The target was a PEP-CTERM sorting domain-containing protein from Oxalobacteraceae, and the sequence used may be one domain of it. The binder was a nanobody. Residues are numbered sequentially along each chain as shown.

Target sequence: MAVANVAAGFTSLSFTSGAFSTSYMDVYSGLNGTGTLLGSVQLGSNPYAFAATSVTFSGVAQSFVLRGGSGQAGIDDVQITTVPEPETYGMMLAGLALVGVAARRKQRA

Starting nanobody: EVQLVESGGGTVQPGGSLRLSCEVSGTFFRIDSMGWDRQAPGKQRELVATILSNGGTNYADSVKGRFAISRDKDKNTVYLEMNNLKPEDTAVYYCDVFVRYGSRYWYFDSWGQGTQVTVSS

Computed backbone of the complex, before any changes:
Amino acid sequence: MAVANVAAGFTSLSFTSGAFSTSYMDVYSGLNGTGTLLGSVQLGSNPYAFAATSVTFSGVAQSFVLRGGSGQAGIDDVQITTVPEPETYGMMLAGLALVGVAARRKQRA
Amino acid sequence: EVQLVESGGGTVQPGGSLRLSCEVSGTFFRIDSMGWDRQAPGKQRELVATILSNGGTNYADSVKGRFAISRDKDKNTVYLEMNNLKPEDTAVYYCDVFVRYGSRYWYFDSWGQGTQVTVSS
């Protein structure tokens, strides 16, 4: 198995894939493929023409795991959406919500 | 093409040590990660340890503090030092790698071969 950890967390995963043997991409809530299995997808079946592949899941994940069969599996163009830092949210909301109410100090994106 | 050659399995008593090795061979590739999985009789295959190209390591909770993964970049060889072995560590151990090959990333494993580790009194 090949593991990728995103300690800050992520909310989406897409890539292109093609495998010689049935292979999967599993998404977990914890690091190192631990916690809850949030979603899984089978990789594309054509290793010579990669197919768009995404894993549908809800919530925040911290790892994804390529679970290969008894063969070769390929991926490309991996894209994730990471969870922004809290300060980034605060600065964004402050920039957008310049109203005369002190609430802008409590919730920012 | 990529080939994986595993060695170092065997039979030891509880508390014993073994060192597994896996040599990765092939042309025109860069290794991004190497790792070890295991499968005990009647169990699902589980991740044991990984080592990234930047030297970062990851371990299953069941082996932390007892097992150490390392690599020799000159030989493209990954090692698993197994210390304080327990009967629960009895399994077939499989080597795998994640390589860059052209513009794409490819996962390779030992294709079901592996090396047997047996811990028995």

Nothing described here was made or tested in a laboratory: the structures and the effects on binding are all computed predictions.

The first step combined Y59E in CDR2 with R104F and Y107N in CDR3. In the starting design, Y59 only grazed target N32. R104 lay against target F50 and D76 and formed a salt bridge with D76. Y107 hydrogen-bonded to the backbone of target M1, packed against M1, A2, L66 and G68, and paired backbone to backbone with A73. Together the three substitutions were predicted to impair binding severely, and the starting design was kept. The model gave no reliable placement for the variant, so its new contacts are unknown. One plausible factor is that phenylalanine has no charge with which to keep the salt bridge to D76, but the three effects cannot be separated.

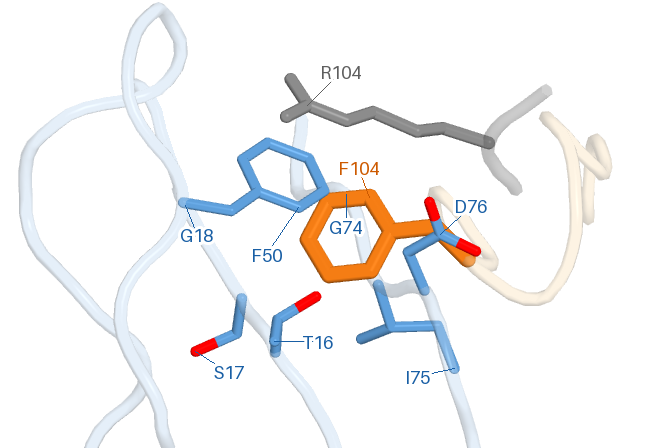
R104F, with the old side chain in gray, the new one in orange and target residues including F50, G74 and D76 in blue, drawn on the earlier design's pose. Throughout, dashed lines are the polar contacts of just the one model drawn; only those that persist from model to model count as bonds in the text.

The second step, again from the starting design, was Y105S in CDR3. Y105 shared a backbone-to-backbone hydrogen bond with target I75, and its side chain had no steady contact of its own. The substitution was predicted to be strongly deleterious and was not carried forward. No trustworthy pose emerged for S105. Because the listed bond involves only the backbone, the contacts do not explain why changing the side chain should cost so much.

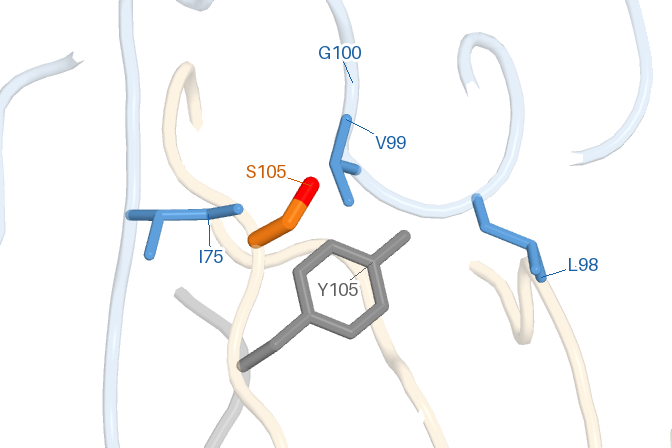
Y105S, shown with target residues I75, L98, V99 and G100.

Next came Y107H, a single substitution at the CDR3 tyrosine that touched target M1, A2, L66, G68 and A73. It was predicted to diminish binding greatly, and the starting design remained the best design so far. The variant again had no dependable pose. Histidine is also aromatic, but its ring is smaller and more polar than tyrosine's, which may suit this largely apolar patch less well.

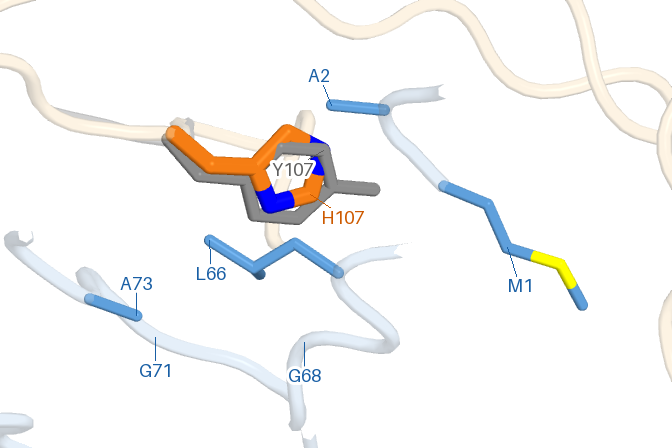
Y107H, drawn on the earlier design's pose with target residues M1, A2, L66, G68 and A73.

The fourth step joined D32E in CDR1 with L52Y and N58F in CDR2. Neither D32 nor L52 had a steady contact with the target, while N58 hydrogen-bonded to target N5 and packed against N32. This combination was predicted to improve binding, and all three substitutions were carried forward. Y52 now hydrogen-bonded to the backbone of target V3 and rested on G95 and L96. F58 kept its packing against N32 but gave up the bond to N5, and E32 still touched nothing steadily. The new tyrosine contacts may account for the gain, although the step does not isolate them.

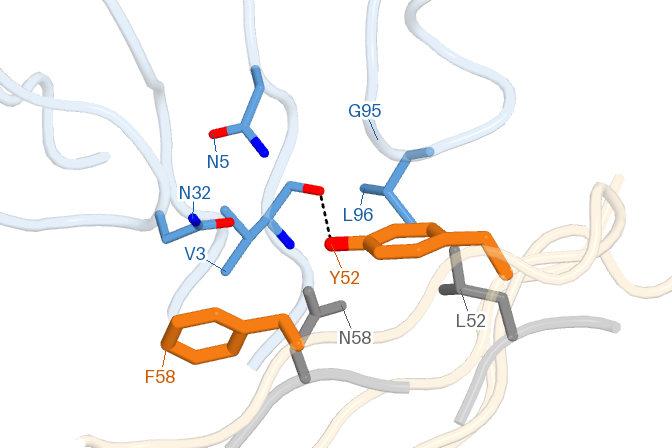
L52Y+N58F, shown with target residues V3, N5, N32, G95 and L96.

On this new background, the fifth step was Y107Q. Y107 still made the contacts described for the starting design. The substitution was predicted to impair binding severely and was dropped. Q107 was placed with confidence: it packed against target M1 and L66, hydrogen-bonded to the backbone of G68, and kept the backbone pairing with A73. It lost the bond to the M1 backbone and the packing against A2, and Y52 no longer rested on L96. Glutamine can hydrogen-bond but has no aromatic ring, which is a likely reason for the loss.

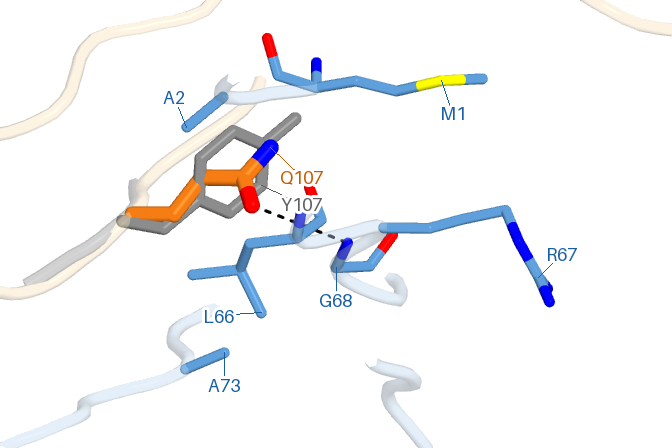
Y107Q, shown with target residues M1, A2, L66, G68 and A73.

The sixth step was D109R, near the end of CDR3. D109 bonded to target G71 in two ways, backbone to backbone and from its side chain to the G71 backbone. The change was predicted to be strongly deleterious, and D109 was retained. No reliable pose was obtained for R109. Arginine is much larger than aspartate and carries the opposite charge, so it is probably a poor replacement beside G71.

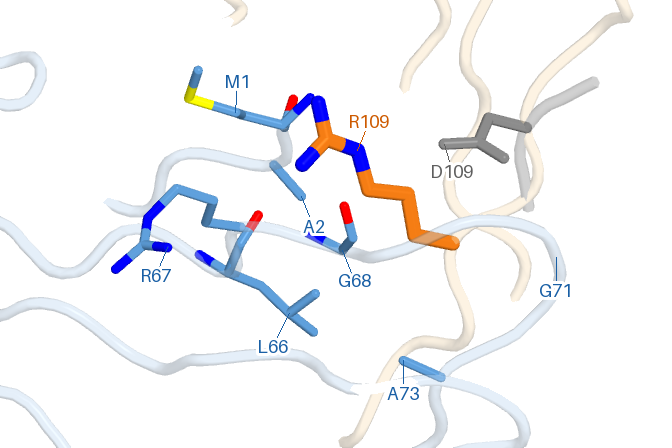
D109R, drawn on the earlier design's pose with target residues including M1, L66, G68 and G71.

E32N, in CDR1, was the seventh step. E32 had no steady contact with the target. The substitution was predicted to be about neutral, and the best design so far kept E32. N32 brushed target L96 and A97, while Y52 lost its packing against L96. With only such weak contacts at stake, a small effect is unsurprising.

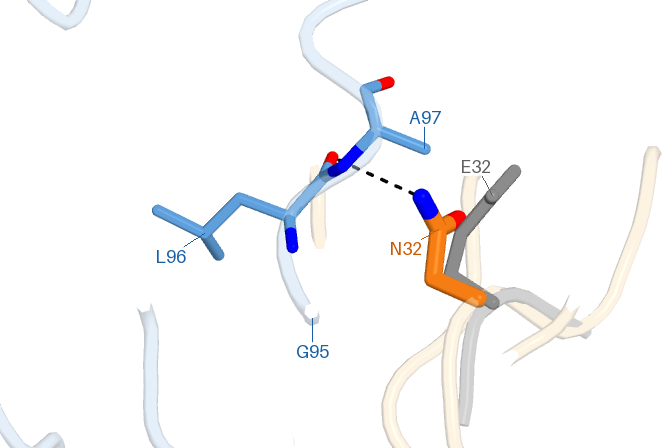
E32N, shown with target residues G95, L96 and A97.

The eighth step placed three substitutions in CDR3: S103N+W106Q+D109Q. S103 only skimmed target D76. W106 was buried against target P47, F50, Q72, A73 and G74, and D109 held G71 through its two hydrogen bonds. The trio was predicted to diminish binding greatly and was set aside. The model found no confident arrangement for it. Replacing a large aromatic side chain with a smaller polar one at 106 probably sacrificed apolar packing, but the three changes were not tested apart.

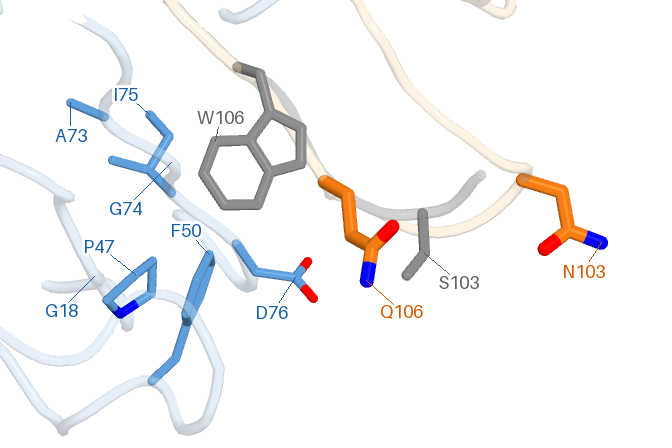
S103N+W106Q, drawn on the earlier design's pose with target residues including P47, F50, A73, G74 and D76.

The ninth step was Y52H+Y105W+D109Q. Y52 hydrogen-bonded to the backbone of target V3 and packed against G95 and L96, Y105 paired with I75 through the backbone, and D109 bonded to G71. Together these substitutions were predicted to impair binding, so none was kept. H52 lay against target V99 instead and lost the V3 bond. W105 kept the backbone bond to I75 and added packing against A102, while Q109 made only slight contact with G69, S70 and G71. The lost hydrogen bonds at 52 and 109 may outweigh the extra tryptophan contact, though their separate shares are unknown.

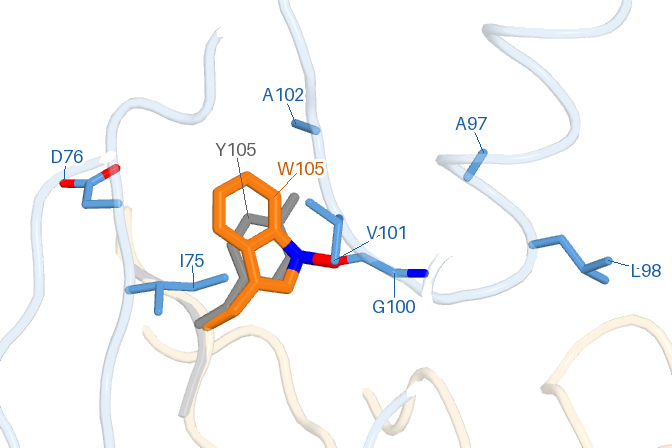
Y105W, shown with target residues including I75, A97, L98, V101 and A102.

Position 32 was revisited in the tenth step with E32L. As before, E32 had no steady target contact. The substitution was predicted to have little effect on binding, and E32 stayed. L32 also touched nothing steadily, although Y52 again lost its packing against target L96. Since acidic, polar and apolar side chains scored alike here, the site probably lies outside the working interface.

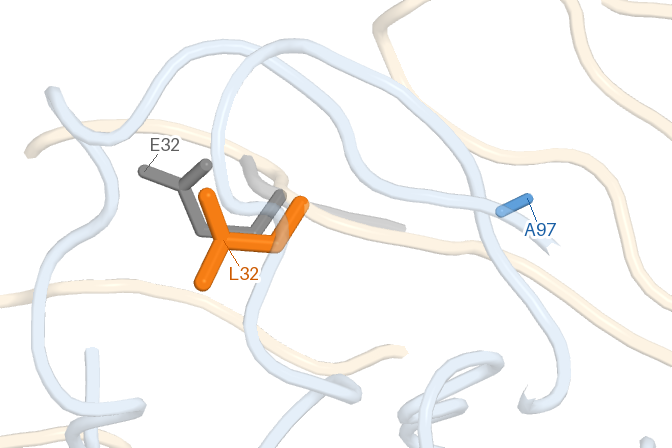
E32L, shown with target residue A97.

The eleventh step was D96L+R104Y+F108D, all in CDR3. D96 hydrogen-bonded to the backbone of target M1, R104 packed against F50 and D76 and bridged to D76, and F108 lay on Q72. The combination was predicted to be strongly deleterious, leaving the best design so far unchanged. It had no trustworthy pose. Leucine cannot make a side-chain hydrogen bond to M1, nor tyrosine a salt bridge to D76; either loss could contribute, but the step cannot apportion the effect.

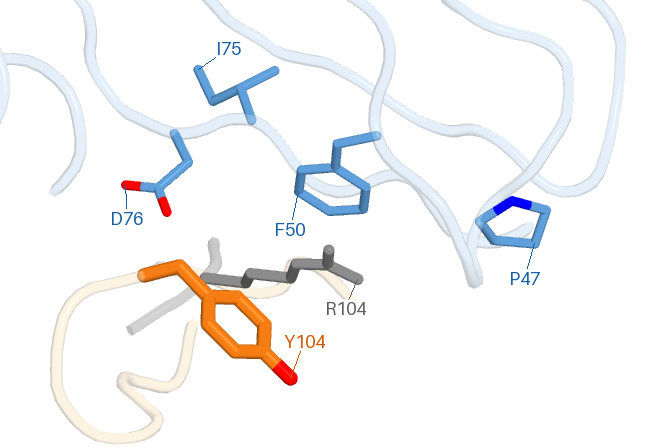
R104Y, shown with target residues P47, F50, I75 and D76.

In the twelfth step, F98Y tested a CDR3 residue that packed against target A2, I75 and L96. The substitution was predicted to diminish binding greatly, and F98 was kept. Y98 merely grazed A2 and I75; elsewhere, Y52 lost its contact with L96 and the D109 side chain lost its bond to the G71 backbone. Tyrosine adds a polar hydroxyl to a side chain facing apolar residues, a likely source of the trouble.

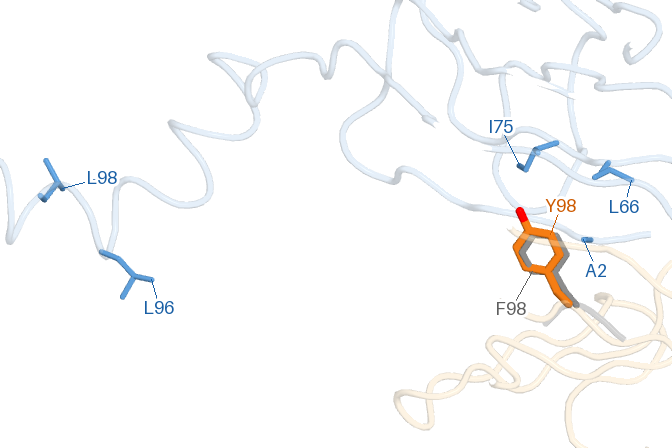
F98Y, shown with target residues A2, L66, I75, L96 and L98.

The thirteenth step was F58S in CDR2. F58 packed against target N32. This substitution was predicted to be neutral, near enough, and F58 remained in place. S58 hydrogen-bonded to N32 instead. The binder also shifted, bringing two framework residues into play: D37 against target M1 and L47 against V3. These new contacts may have offset the lost phenylalanine packing.

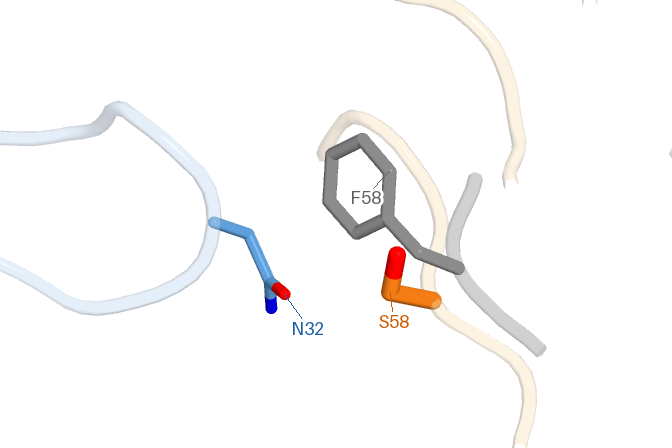
F58S, shown with target residue N32.

The fourteenth step tried F58I at the same place, where phenylalanine packed against target N32. It was predicted to boost binding, and I58 was carried forward. Isoleucine kept the contact with N32 and added packing against V3. A compact apolar side chain that reaches V3 as well as N32 may explain the gain.

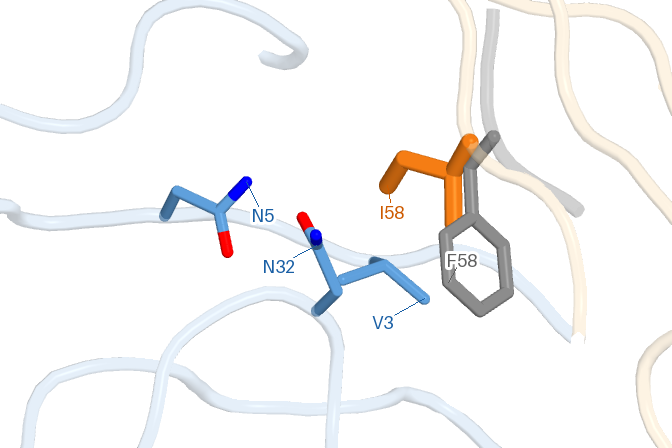
F58I, shown with target residues V3, N5 and N32.

With I58 in place, the fifteenth step was F98L. F98 packed against target A2 and I75. The change was predicted to leave binding about the same, so F98 was retained. L98 still packed against A2 but no longer against I75, and the pose shifted. Leucine is smaller but remains apolar, which may be why it was tolerated where tyrosine was not.

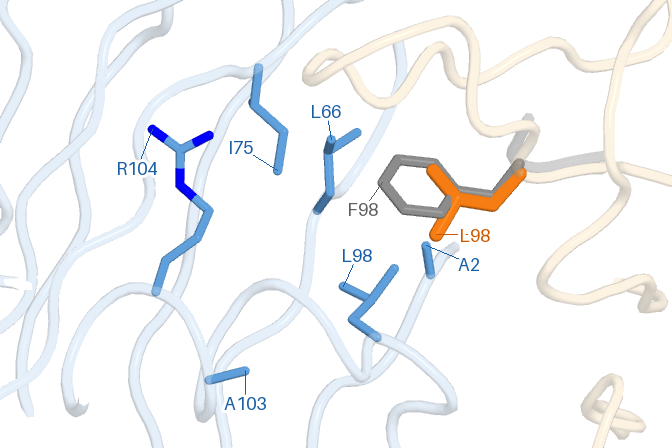
F98L, shown with target residues including A2, L66, I75 and L98.

The sixteenth step was N54H+Y107F+D109V. N54, in CDR2, had no steady contact; Y107 made its usual set of contacts with M1, A2, L66, G68 and A73; and the D109 side chain hydrogen-bonded to the backbone of target G71. The combination was predicted to impair binding and was rejected. F107 kept its packing against M1, A2 and L66 and its backbone pairing with A73, but lost the bond to the M1 backbone and the contact with G68. V109 paired with G71 only through its backbone, and H54 stayed clear of the target. Neither phenylalanine nor valine can form the lost side-chain hydrogen bonds, a plausible cause that the step cannot divide between them.

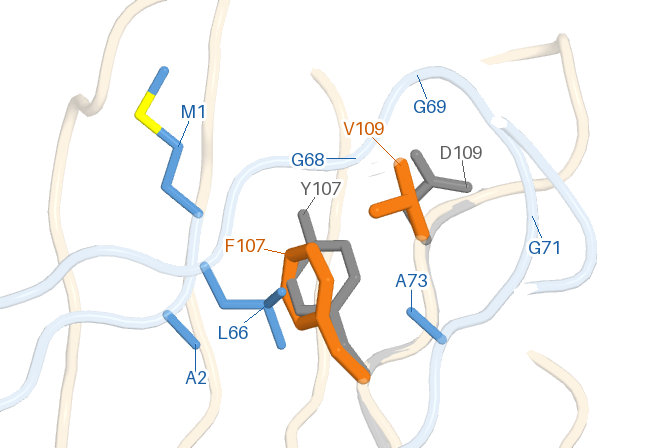
Y107F+D109V, shown with target residues including M1, A2, L66, G68 and G71.

The seventeenth step was Y52A+N54Y+F108E. Y52 hydrogen-bonded to the backbone of target V3, N54 touched nothing steadily, and F108 packed against Q72. The net effect was predicted to be neutral, and the best design so far stood. A52 lost the V3 bond and rested on G95, whereas Y54 packed against L93 and bonded to its backbone. E108 kept its packing against Q72 and added a hydrogen bond to it, and Y105 gained contact with V101. Gains and losses may have balanced.

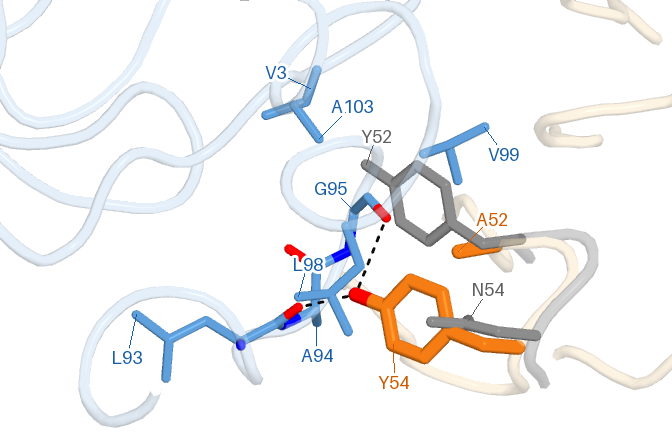
Y52A+N54Y, shown with target residues including V3, L93, G95 and L98.

The eighteenth step, Y52K+S53Y+R100W, covered CDR2 and CDR3. Y52 bonded to the backbone of target V3, while S53 and R100 had no steady contact. The set was predicted to impair binding and was not adopted. K52 preserved the V3 bond, and Y53 and W100 remained without steady contacts. Elsewhere, the W111 backbone gained a hydrogen bond to S70, but R104 lost its salt bridge with D76. That lost charge pairing is one possible reason, although R104 itself was not changed.

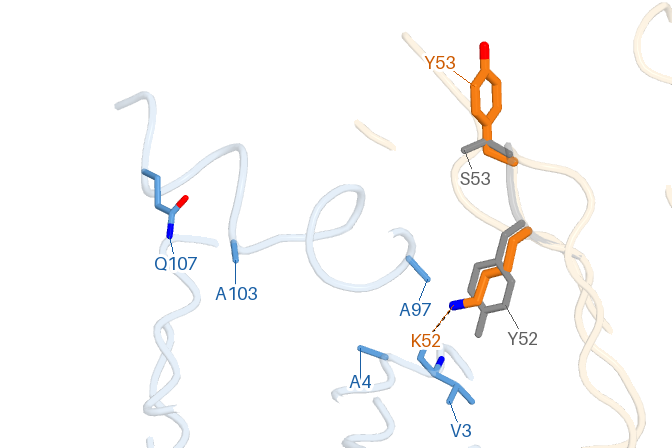
Y52K+S53Y, shown with target residues including V3, A4, A97 and A103.

The nineteenth step was F98L+Y101I+F108T, all in CDR3. F98 packed against target A2 and I75, Y101 had no steady contact, and F108 lay against Q72. The combination was predicted to be beneficial, and all three substitutions were carried forward. L98 kept only A2, I101 still touched nothing steadily, and T108 both packed against Q72 and hydrogen-bonded to it, in a shifted pose. Because F98L alone had been about neutral on this same background, the gain probably needed Y101I, F108T or the combination; the new Q72 bond is a candidate reason.

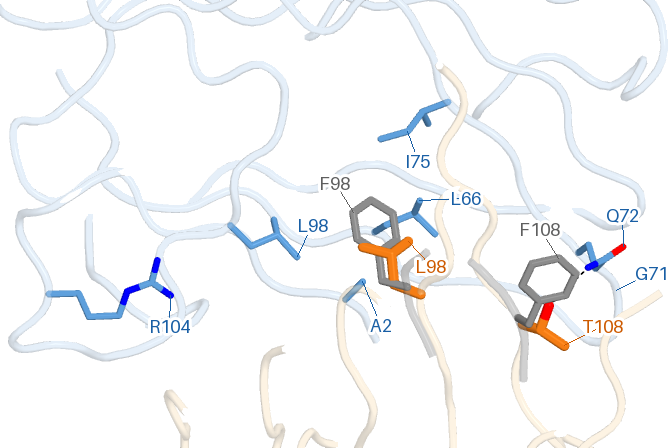
F98L+F108T, shown with target residues including A2, L66, Q72, I75 and L98.

The product of that step was the best design overall. It differs from the starting nanobody by D32E, L52Y, N58I, F98L, Y101I and F108T, and is predicted to bind far better.

Final nanobody: EVQLVESGGGTVQPGGSLRLSCEVSGTFFRIESMGWDRQAPGKQRELVATIYSNGGTIYADSVKGRFAISRDKDKNTVYLEMNNLKPEDTAVYYCDVLVRIGSRYWYTDSWGQGTQVTVSS

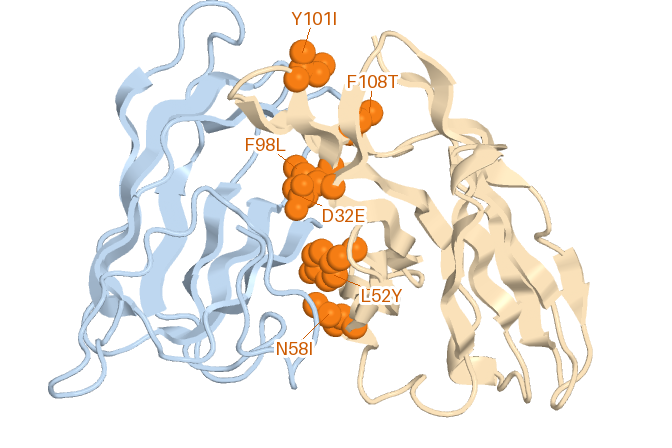
The whole final complex, with the target in pale blue, the binder in pale orange and the side chains that differ from the start as orange spheres.

Taken together, the predictions favor a binder that holds this target mainly through CDR3. Position 107 calls for tyrosine, which packs against target M1, A2, L66 and G68 and bonds to the M1 backbone; histidine and glutamine each carried a large predicted cost alone, and asparagine and phenylalanine appeared only in combinations that lost. Position 98 should be apolar: phenylalanine and leucine both served, whereas tyrosine did not. At 106, a large aromatic side chain fills the surface formed by F20, P47, F50, Q72, A73 and G74, and at 104 arginine pairs with D76. The evidence for keeping these two is suggestive, since their replacements were tested only alongside other changes. The same caution applies to D96, which bonds to the M1 backbone.

Arginine should be avoided at 109. Aspartate is the safer choice there, although it makes no steady contact in the final pose and its other replacements were never tested alone. Tyrosine is also the safer choice at 105, for reasons the contacts leave open. At 108, a side chain that can hydrogen-bond to Q72, such as threonine, looks promising but unproven by itself.

In CDR2, position 58 favors isoleucine, which reaches V3 and N32, over phenylalanine or serine. Tyrosine at 52 offers a bond to the V3 backbone, though its own contribution was never isolated. Position 32 appears permissive, so effort is better spent elsewhere.